Target, dinitrogenase iron-molybdenum cofactor biosynthesis protein from Bacillota (possibly a single domain): MRIAVAVDGEIIAAHFGRCEKYLIYDIECSNIISKKVIPNPGHTPGFLPQFLHDMGVNCLIAGGMGIRAQELFSRRGIDVVLGANGPADRAVDNFIKGKLKPGVYENTCSRGEDHDCSHHPGEKKK

Starting minibinder: SMHDIMMFRRELKQDENLTLEQAQQRIRDFFRREGDTPQMRKFMEAFFVMAEILVEDFEAARQ

Backbone model:
Amino acid sequence: MRIAVAVDGEIIAAHFGRCEKYLIYDIECSNIISKKVIPNPGHTPGFLPQFLHDMGVNCLIAGGMGIRAQELFSRRGIDVVLGANGPADRAVDNFIKGKLKPGVYENTCSRGEDHDCSHHPGEKKK
Amino acid sequence: SMHDIMMFRRELKQDENLTLEQAQQRIRDFFRREGDTPQMRKFMEAFFVMAEILVEDFEAARQ
């Protein structure tokens, strides 16, 4: 399993597309066996979902993501965990333990003005 | 351009017989032509990591 985490430093970024970098974790048998770093090249709509897909990423963890971006990830079979915060390593450990679950989130805030941004991680529409 | 970057991505991924060294050389040559900007350096770094992952995954799939 391969997980991407959007981060500023080692802390989960508030928006998947405006972060400093992405941490790429390889997980086997409930263990982190590899951790790599990709810089965020900046505003590049559509690039990240395709690029993470090509690397075989199964899930992206971030603080927030708009619904259009969620659709792009969903089309490529990449699950998302939104509303995450704090240290990336902690979030990945919680994901391995089943404490963070992928879901389909309503508009998570790039602007957030017309809804409450307190989503329940792991809630799915299907 | 982003179009050229996305086309290069596709071409690189389609060539499953590249060694890591060959993939890295193609990445260096492509991004030199795109220009030496901070953004292009970040794209190049991301592509180096992708190349490493793809080669590792190929080798793991063989065993």

All structures and binding effects described here are computed predictions rather than experimental measurements.

## Design 1: E45R

Glu45, on the binder's third helix, rests against target Pro39. Replacing it with arginine is predicted to be neutral, and the starting design remains the parent. Arg45 keeps the proline contact, while binder Arg9 picks up one with target Phe51. Since the charge can be reversed, the proline probably meets only the hydrocarbon stem that both side chains share.

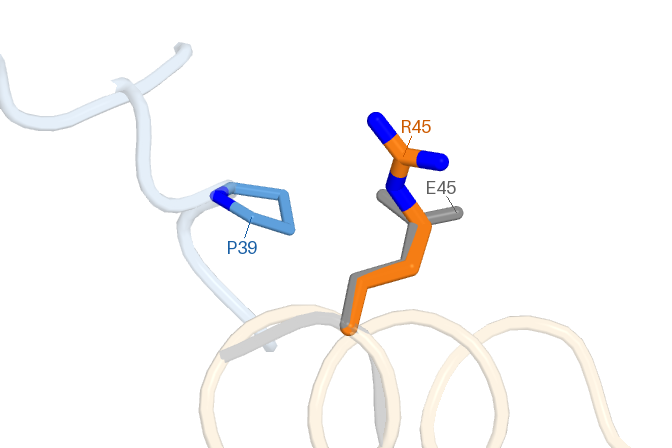
Close-up of E45R beside target Pro39, with the old side chain in gray, the new one in orange and the target in blue. Only one of the repeated predictions is pictured each time, with dashes for its possible hydrogen bonds; only those that persist from model to model count as bonds in the text.

## Design 2: M50F

Binder Met50, also on helix 3, packs against Phe51 and Met55 in a helix of the target. Phenylalanine here is predicted to be beneficial, and this design becomes the parent.

Phe50 keeps both contacts and also reaches target Asp54. On the binder's first helix, Arg9 gains contact with target Phe51, and Lys13 forms a hydrogen bond to the backbone of target Asp54. Binder Glu56 also ends up near the like charge of target Asp26. The likely source of the gain is that a broad, rigid ring covers this hydrophobic patch more fully than a flexible methionine does.

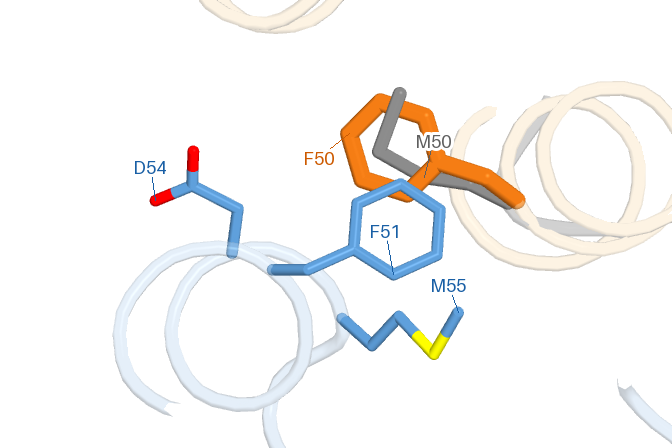
M50F with target Phe51, Asp54 and Met55.

## Design 3: Q39R

Near the start of helix 3, binder Gln39 lies against Pro41 in a target loop and donates a hydrogen bond to its backbone. The arginine substitution is predicted to be neutral and is not kept. Arg39 preserves both interactions and adds a hydrogen bond to target Thr44. That bond may bring little because an exposed polar group can pair about as well with water.

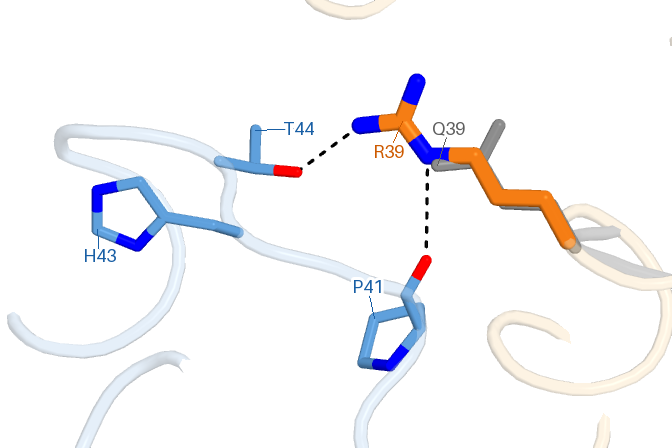
Q39R with target Pro41, His43 and Thr44.

## Design 4: A46W

Binder Ala46 points its methyl group from helix 3 toward target Phe51. The prediction for tryptophan is strongly deleterious, so the parent stands.

Trp46 touches target Ile38, Pro41, Phe47, Phe51 and Met55, and hydrogen-bonds to the backbone of target Pro39. However, binder Met6 and Phe47 both lose contact with target Phe47, and binder Lys13 loses its backbone hydrogen bond. The indole appears to act as a wedge, making contacts of its own at the expense of the surrounding fit.

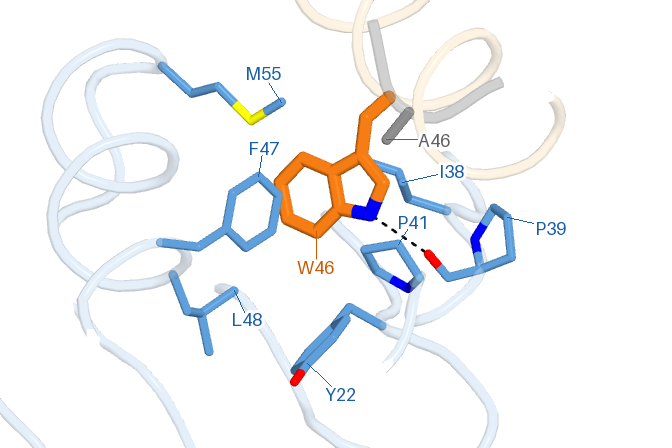
A46W among target Tyr22, Ile38, Pro39, Pro41, Phe47, Leu48 and Met55.

## Design 5: L54Q

Leu54 on binder helix 3 only grazes target Asp54. Changing it to glutamine is predicted to be severely deleterious, and the change is dropped. The variant cannot be placed reliably on the target, so its contacts are unknown. Losing such a marginal contact hardly explains the result. One possibility is that leucine supports the binder's own hydrophobic packing, which a polar amide would disturb.

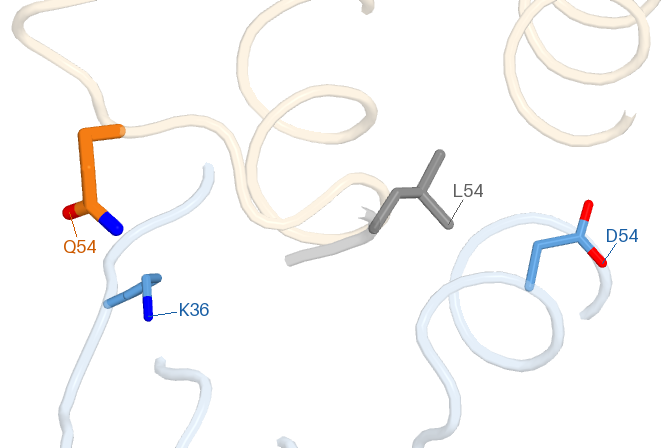
L54Q, superimposed on the parent's pose, with target Lys36 and Asp54.

## Design 6: E56D

Binder Glu56, toward the end of helix 3, forms a salt bridge with target Lys36 but also sits near the negatively charged target Asp26. Shortening it to aspartate is predicted to be neutral, leaving the parent unchanged. Asp56 makes no consistent contact with the target. An attraction and a repulsion disappear together and may roughly cancel, or both may be weak at this edge of the interface.

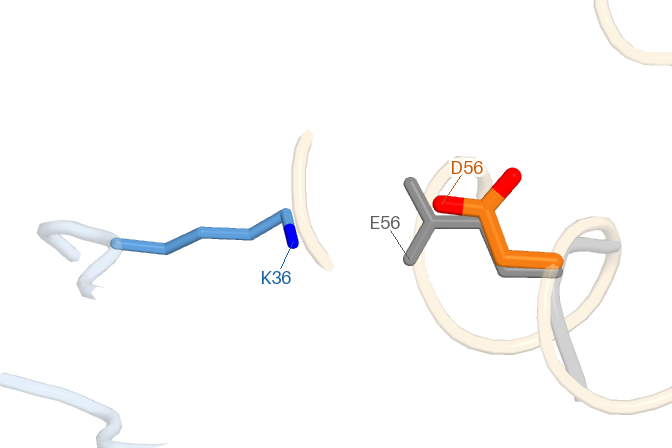
E56D with target Lys36.

## Design 7: K13S

From helix 1, binder Lys13 leans on target Asp54 and hydrogen-bonds to its backbone. Serine is predicted to have a neutral effect and is not carried forward. Ser13 still touches the aspartate but lacks the hydrogen bond. Elsewhere, binder Ile5 gains contact with target Phe47, and binder Glu56 is no longer close to target Asp26. The hydrogen bond may be worth little, or these small adjustments may make up for it.

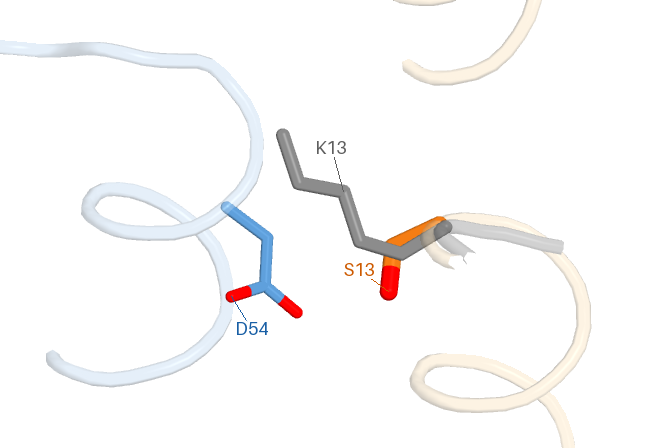
K13S with target Asp54.

## Design 8: F50N

Binder Phe50 covers target Phe51, Asp54 and Met55. Asparagine in its place is predicted to be highly deleterious, and the parent retains phenylalanine. No dependable bound arrangement emerges for the variant. A short polar amide would leave the hydrophobic patch poorly covered, and it also suits a helix less well. The order of phenylalanine, then methionine, then asparagine suggests that this position needs a large nonpolar surface.

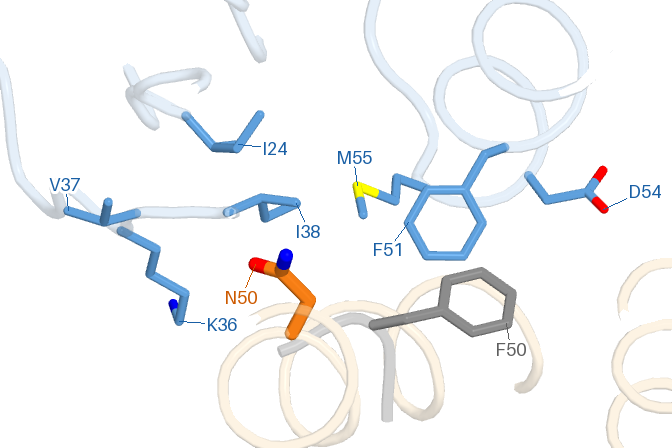
F50N, overlaid on the parent's pose, with target Ile24, Lys36, Val37, Ile38, Phe51, Asp54 and Met55.

## Design 9: F58L

Phe58 lies near the end of binder helix 3 and has no persistent contact with the target. The leucine substitution is predicted to be beneficial, giving a new parent that carries M50F+F58L. Leu58 does not engage the target either, so the contacts do not explain the gain. Leucine favors helices more than phenylalanine does and may fit the binder's own fold better, but this is conjecture.

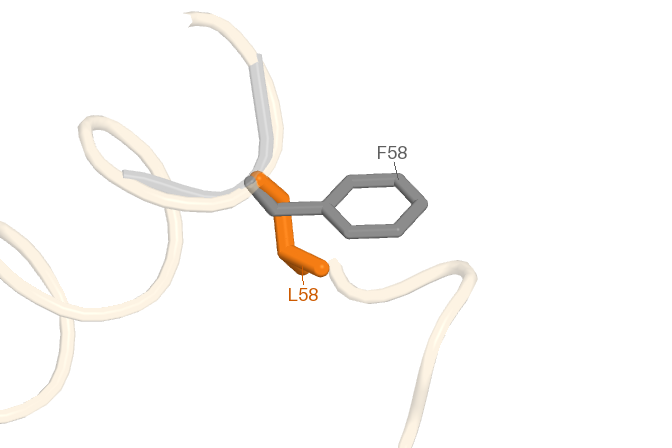
F58L, with no target residue near enough to be drawn.

## Design 10: L54Q

Glutamine again replaces binder Leu54, which still just brushes target Asp54, this time in the parent containing Leu58. Once more the substitution is predicted to be strongly deleterious and is discarded. This variant also lacks a reliable binding pose. The same result in both backgrounds suggests that the need for a nonpolar residue here does not depend on whether phenylalanine or leucine sits one helical turn away.

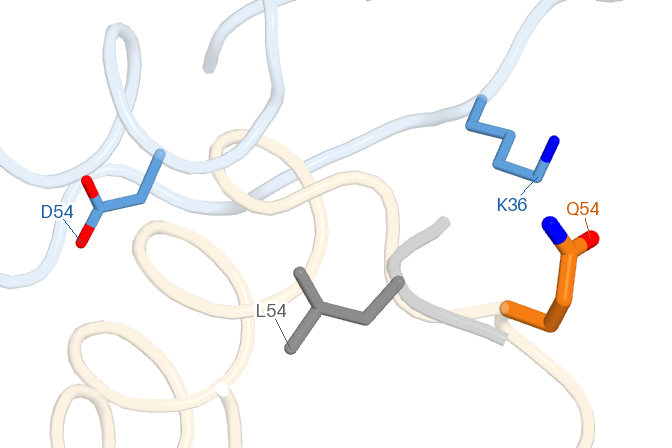
L54Q, placed on the parent's pose, with target Lys36 and Asp54.

## Design 11: K13N

Binder Lys13 packs against target Asp54 and bonds to its backbone, as before. Exchanging it for asparagine is predicted to be deleterious, so lysine stays. Asn13 keeps the packing contact and loses the hydrogen bond. Serine lost that bond too without a predicted cost, so the loss alone is not a sufficient explanation. Asparagine may fit the helix less well or miss the adjustments seen with serine, although the two were tried in different parents.

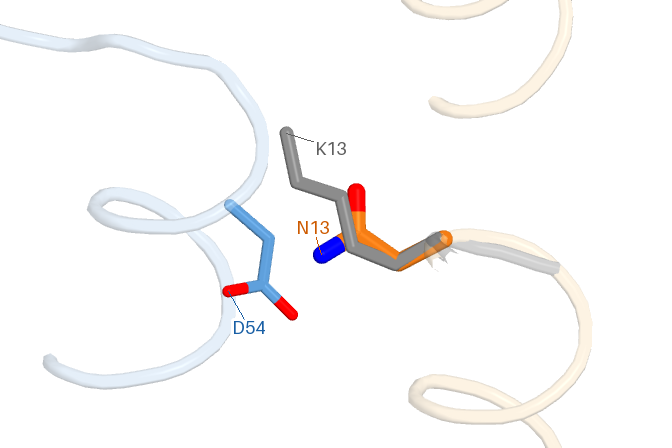
K13N with target Asp54.

## Design 12: I53V

Ile53 on binder helix 3 packs against target Lys36 and Met55. Trimming it to valine is predicted to be neutral, and isoleucine is retained. Val53 reaches the same target residues. A branched hydrophobic side chain seems sufficient to meet the methionine and the lysine's hydrocarbon stem, with isoleucine's extra carbon adding little.

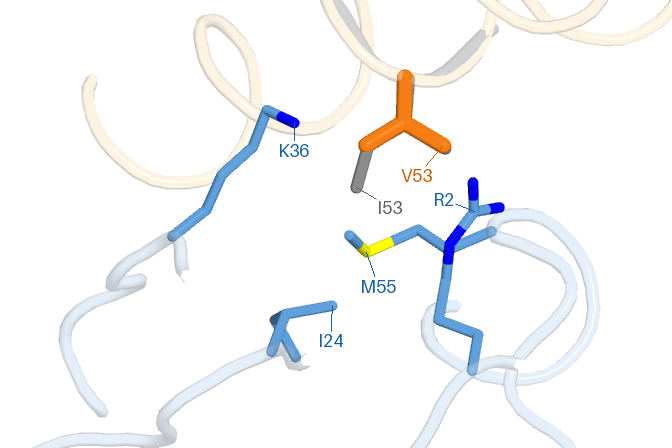
I53V with target Arg2, Ile24, Lys36 and Met55.

## Design 13: E52R

Binder Glu52, on helix 3, makes only glancing contact with target Lys36. A neutral effect is predicted for arginine, and the parent does not change. Arg52 packs against the lysine despite their shared positive charge. Both side chains are long and flexible, so their stems can probably touch while their charged tips stay apart in solvent.

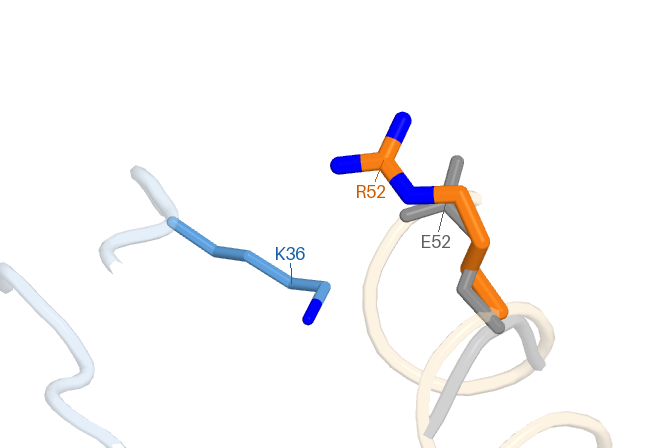
E52R with target Lys36.

## Design 14: E52Q

The same binder glutamate, at the fringe of target Lys36, now becomes glutamine. This substitution is likewise predicted to be neutral and is not adopted. Gln52 packs against the lysine. With negative, positive and uncharged residues all faring about equally, position 52 appears to contribute little through charge.

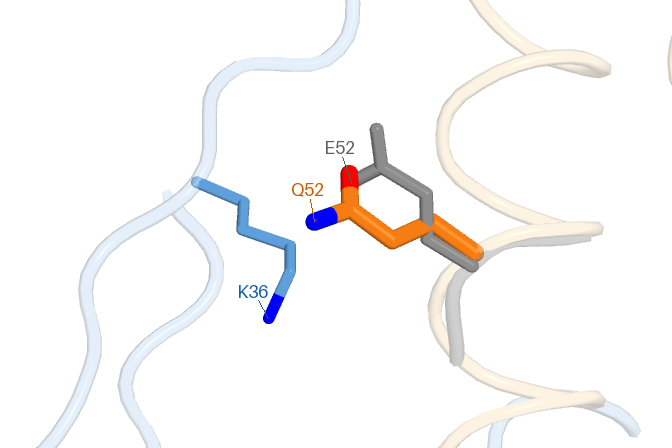
E52Q with target Lys36.

## Design 15: K42L

Lys42 on binder helix 3 lies across target Pro39 and Pro41. Leucine here is predicted to be neutral, so the parent keeps its lysine. Leu42 contacts both prolines. Their rings offer a nonpolar surface that either leucine or the methylene chain of lysine can presumably cover, with no evident need for a positive charge.

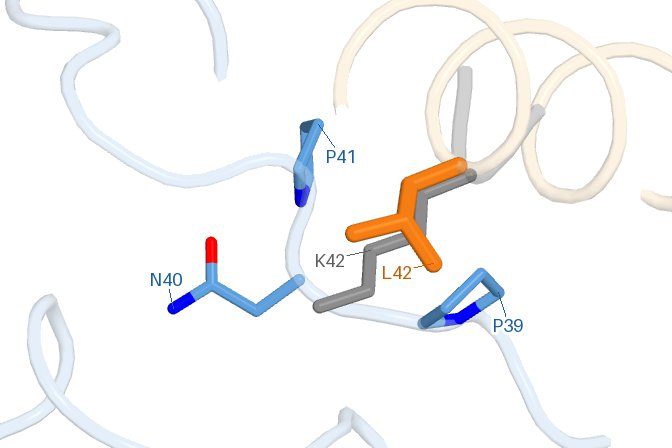
K42L with target Pro39, Asn40 and Pro41.

## Design 16: P38K

Binder Pro38 sits at the beginning of helix 3 and makes no lasting contact with the target. The prediction for lysine is neutral, and the substitution is set aside. Lys38 also stays clear of the target. The first turn of a helix can generally accommodate either residue, which may be why the exchange matters so little.

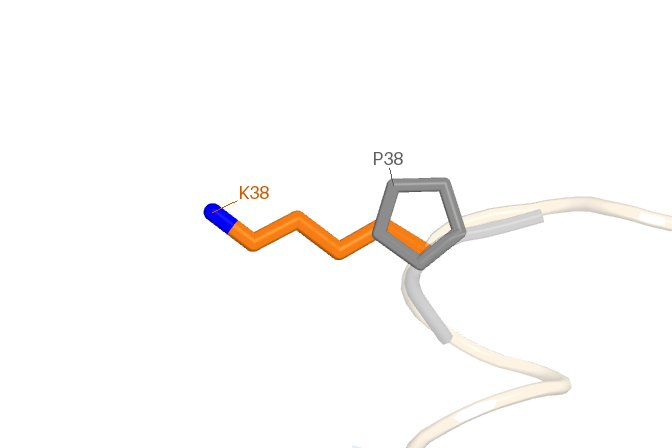
P38K, with no target residue close enough to show.

## Design 17: V49A

Val49, in the middle of binder helix 3, packs against Lys36 and Ile38 on a target strand. Reducing it to alanine is predicted to be deleterious, and valine is kept. Ala49 only skims target Val37 and Ile38 and no longer packs on target Lys36. Although alanine favors helices, its methyl group is probably too small to fill the space between this helix and the strand.

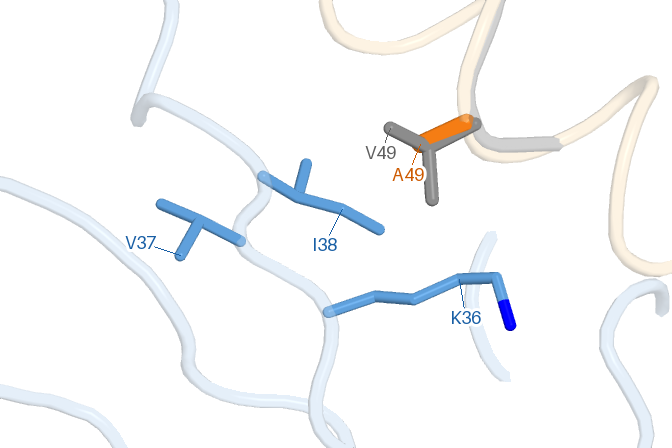
V49A with target Lys36, Val37 and Ile38.

## Design 18: E45D

Binder Glu45 still rests on target Pro39. The shorter aspartate is predicted to be neutral and is not taken forward. Asp45 maintains the proline contact. Together with the arginine variant, this suggests that neither length nor the sign of the charge matters much here, probably because the contact is made close to the binder's backbone.

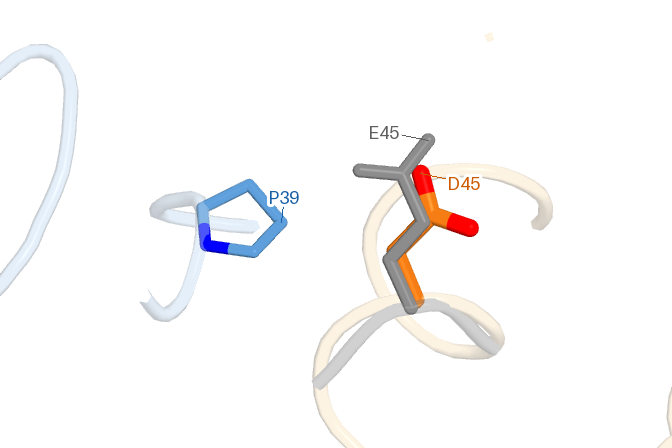
E45D with target Pro39.

## Design 19: L54M

Binder Leu54, in faint contact with target Asp54, is replaced by methionine. The substitution is predicted to be deleterious, though less so than glutamine, and the parent is unchanged. Met54 has no stable contact with the target, but so small a difference in contacts explains little. Both replacements are consistent with a role in the binder's own packing, where methionine would preserve hydrophobicity but not leucine's branched shape.

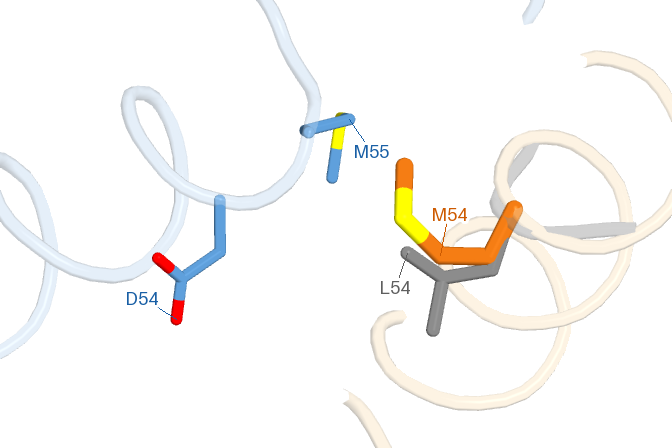
L54M with target Asp54 and Met55.

## Final design and what the target favors

The best design carries M50F+F58L: SMHDIMMFRRELKQDENLTLEQAQQRIRDFFRREGDTPQMRKFMEAFFVFAEILVEDLEAARQ

It is predicted to be a large improvement on the starting design, and its interface is modelled with confidence.

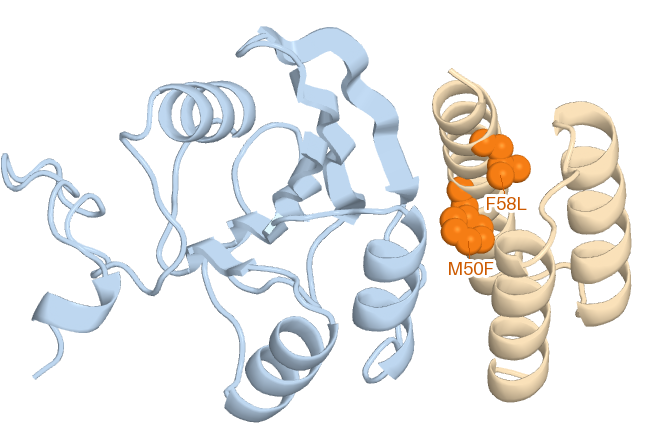
The final complex, with the target in pale blue, the binder in pale orange and the side chains that differ from the start as orange spheres.

The predictions favor a close hydrophobic fit between binder helix 3 and the target surface formed by Ile38, Phe47, Phe51 and Met55. Binder position 50 does best with a large nonpolar side chain, with phenylalanine the best of those tried. Position 49 needs more bulk than alanine against the target strand, while position 53 accepts isoleucine or valine. At position 46, alanine is much preferred to tryptophan. Binder Met2, Met6, Phe43 and Phe47 surround target Phe47 in the model, but their individual contributions are untested.

Polar contacts border this core. Binder Arg9 pairs with target Asp54 and binder Asp57 with target Arg2, both also untested, whereas the salt bridge from binder Glu56 to target Lys36 appears dispensable. Binder position 13 tolerates lysine or serine better than asparagine. Positions 38, 39, 42, 45 and 52 accept the substitutions tried, including changes of charge, with no predicted gain.

Residues with little or no target contact also matter: the predictions favor leucine at binder positions 54 and 58, possibly for the sake of the binder's fold. They argue against polar amides at 50 or 54, against shrinking 49, and against adding bulk at 46 that gains contacts by displacing those of its neighbors.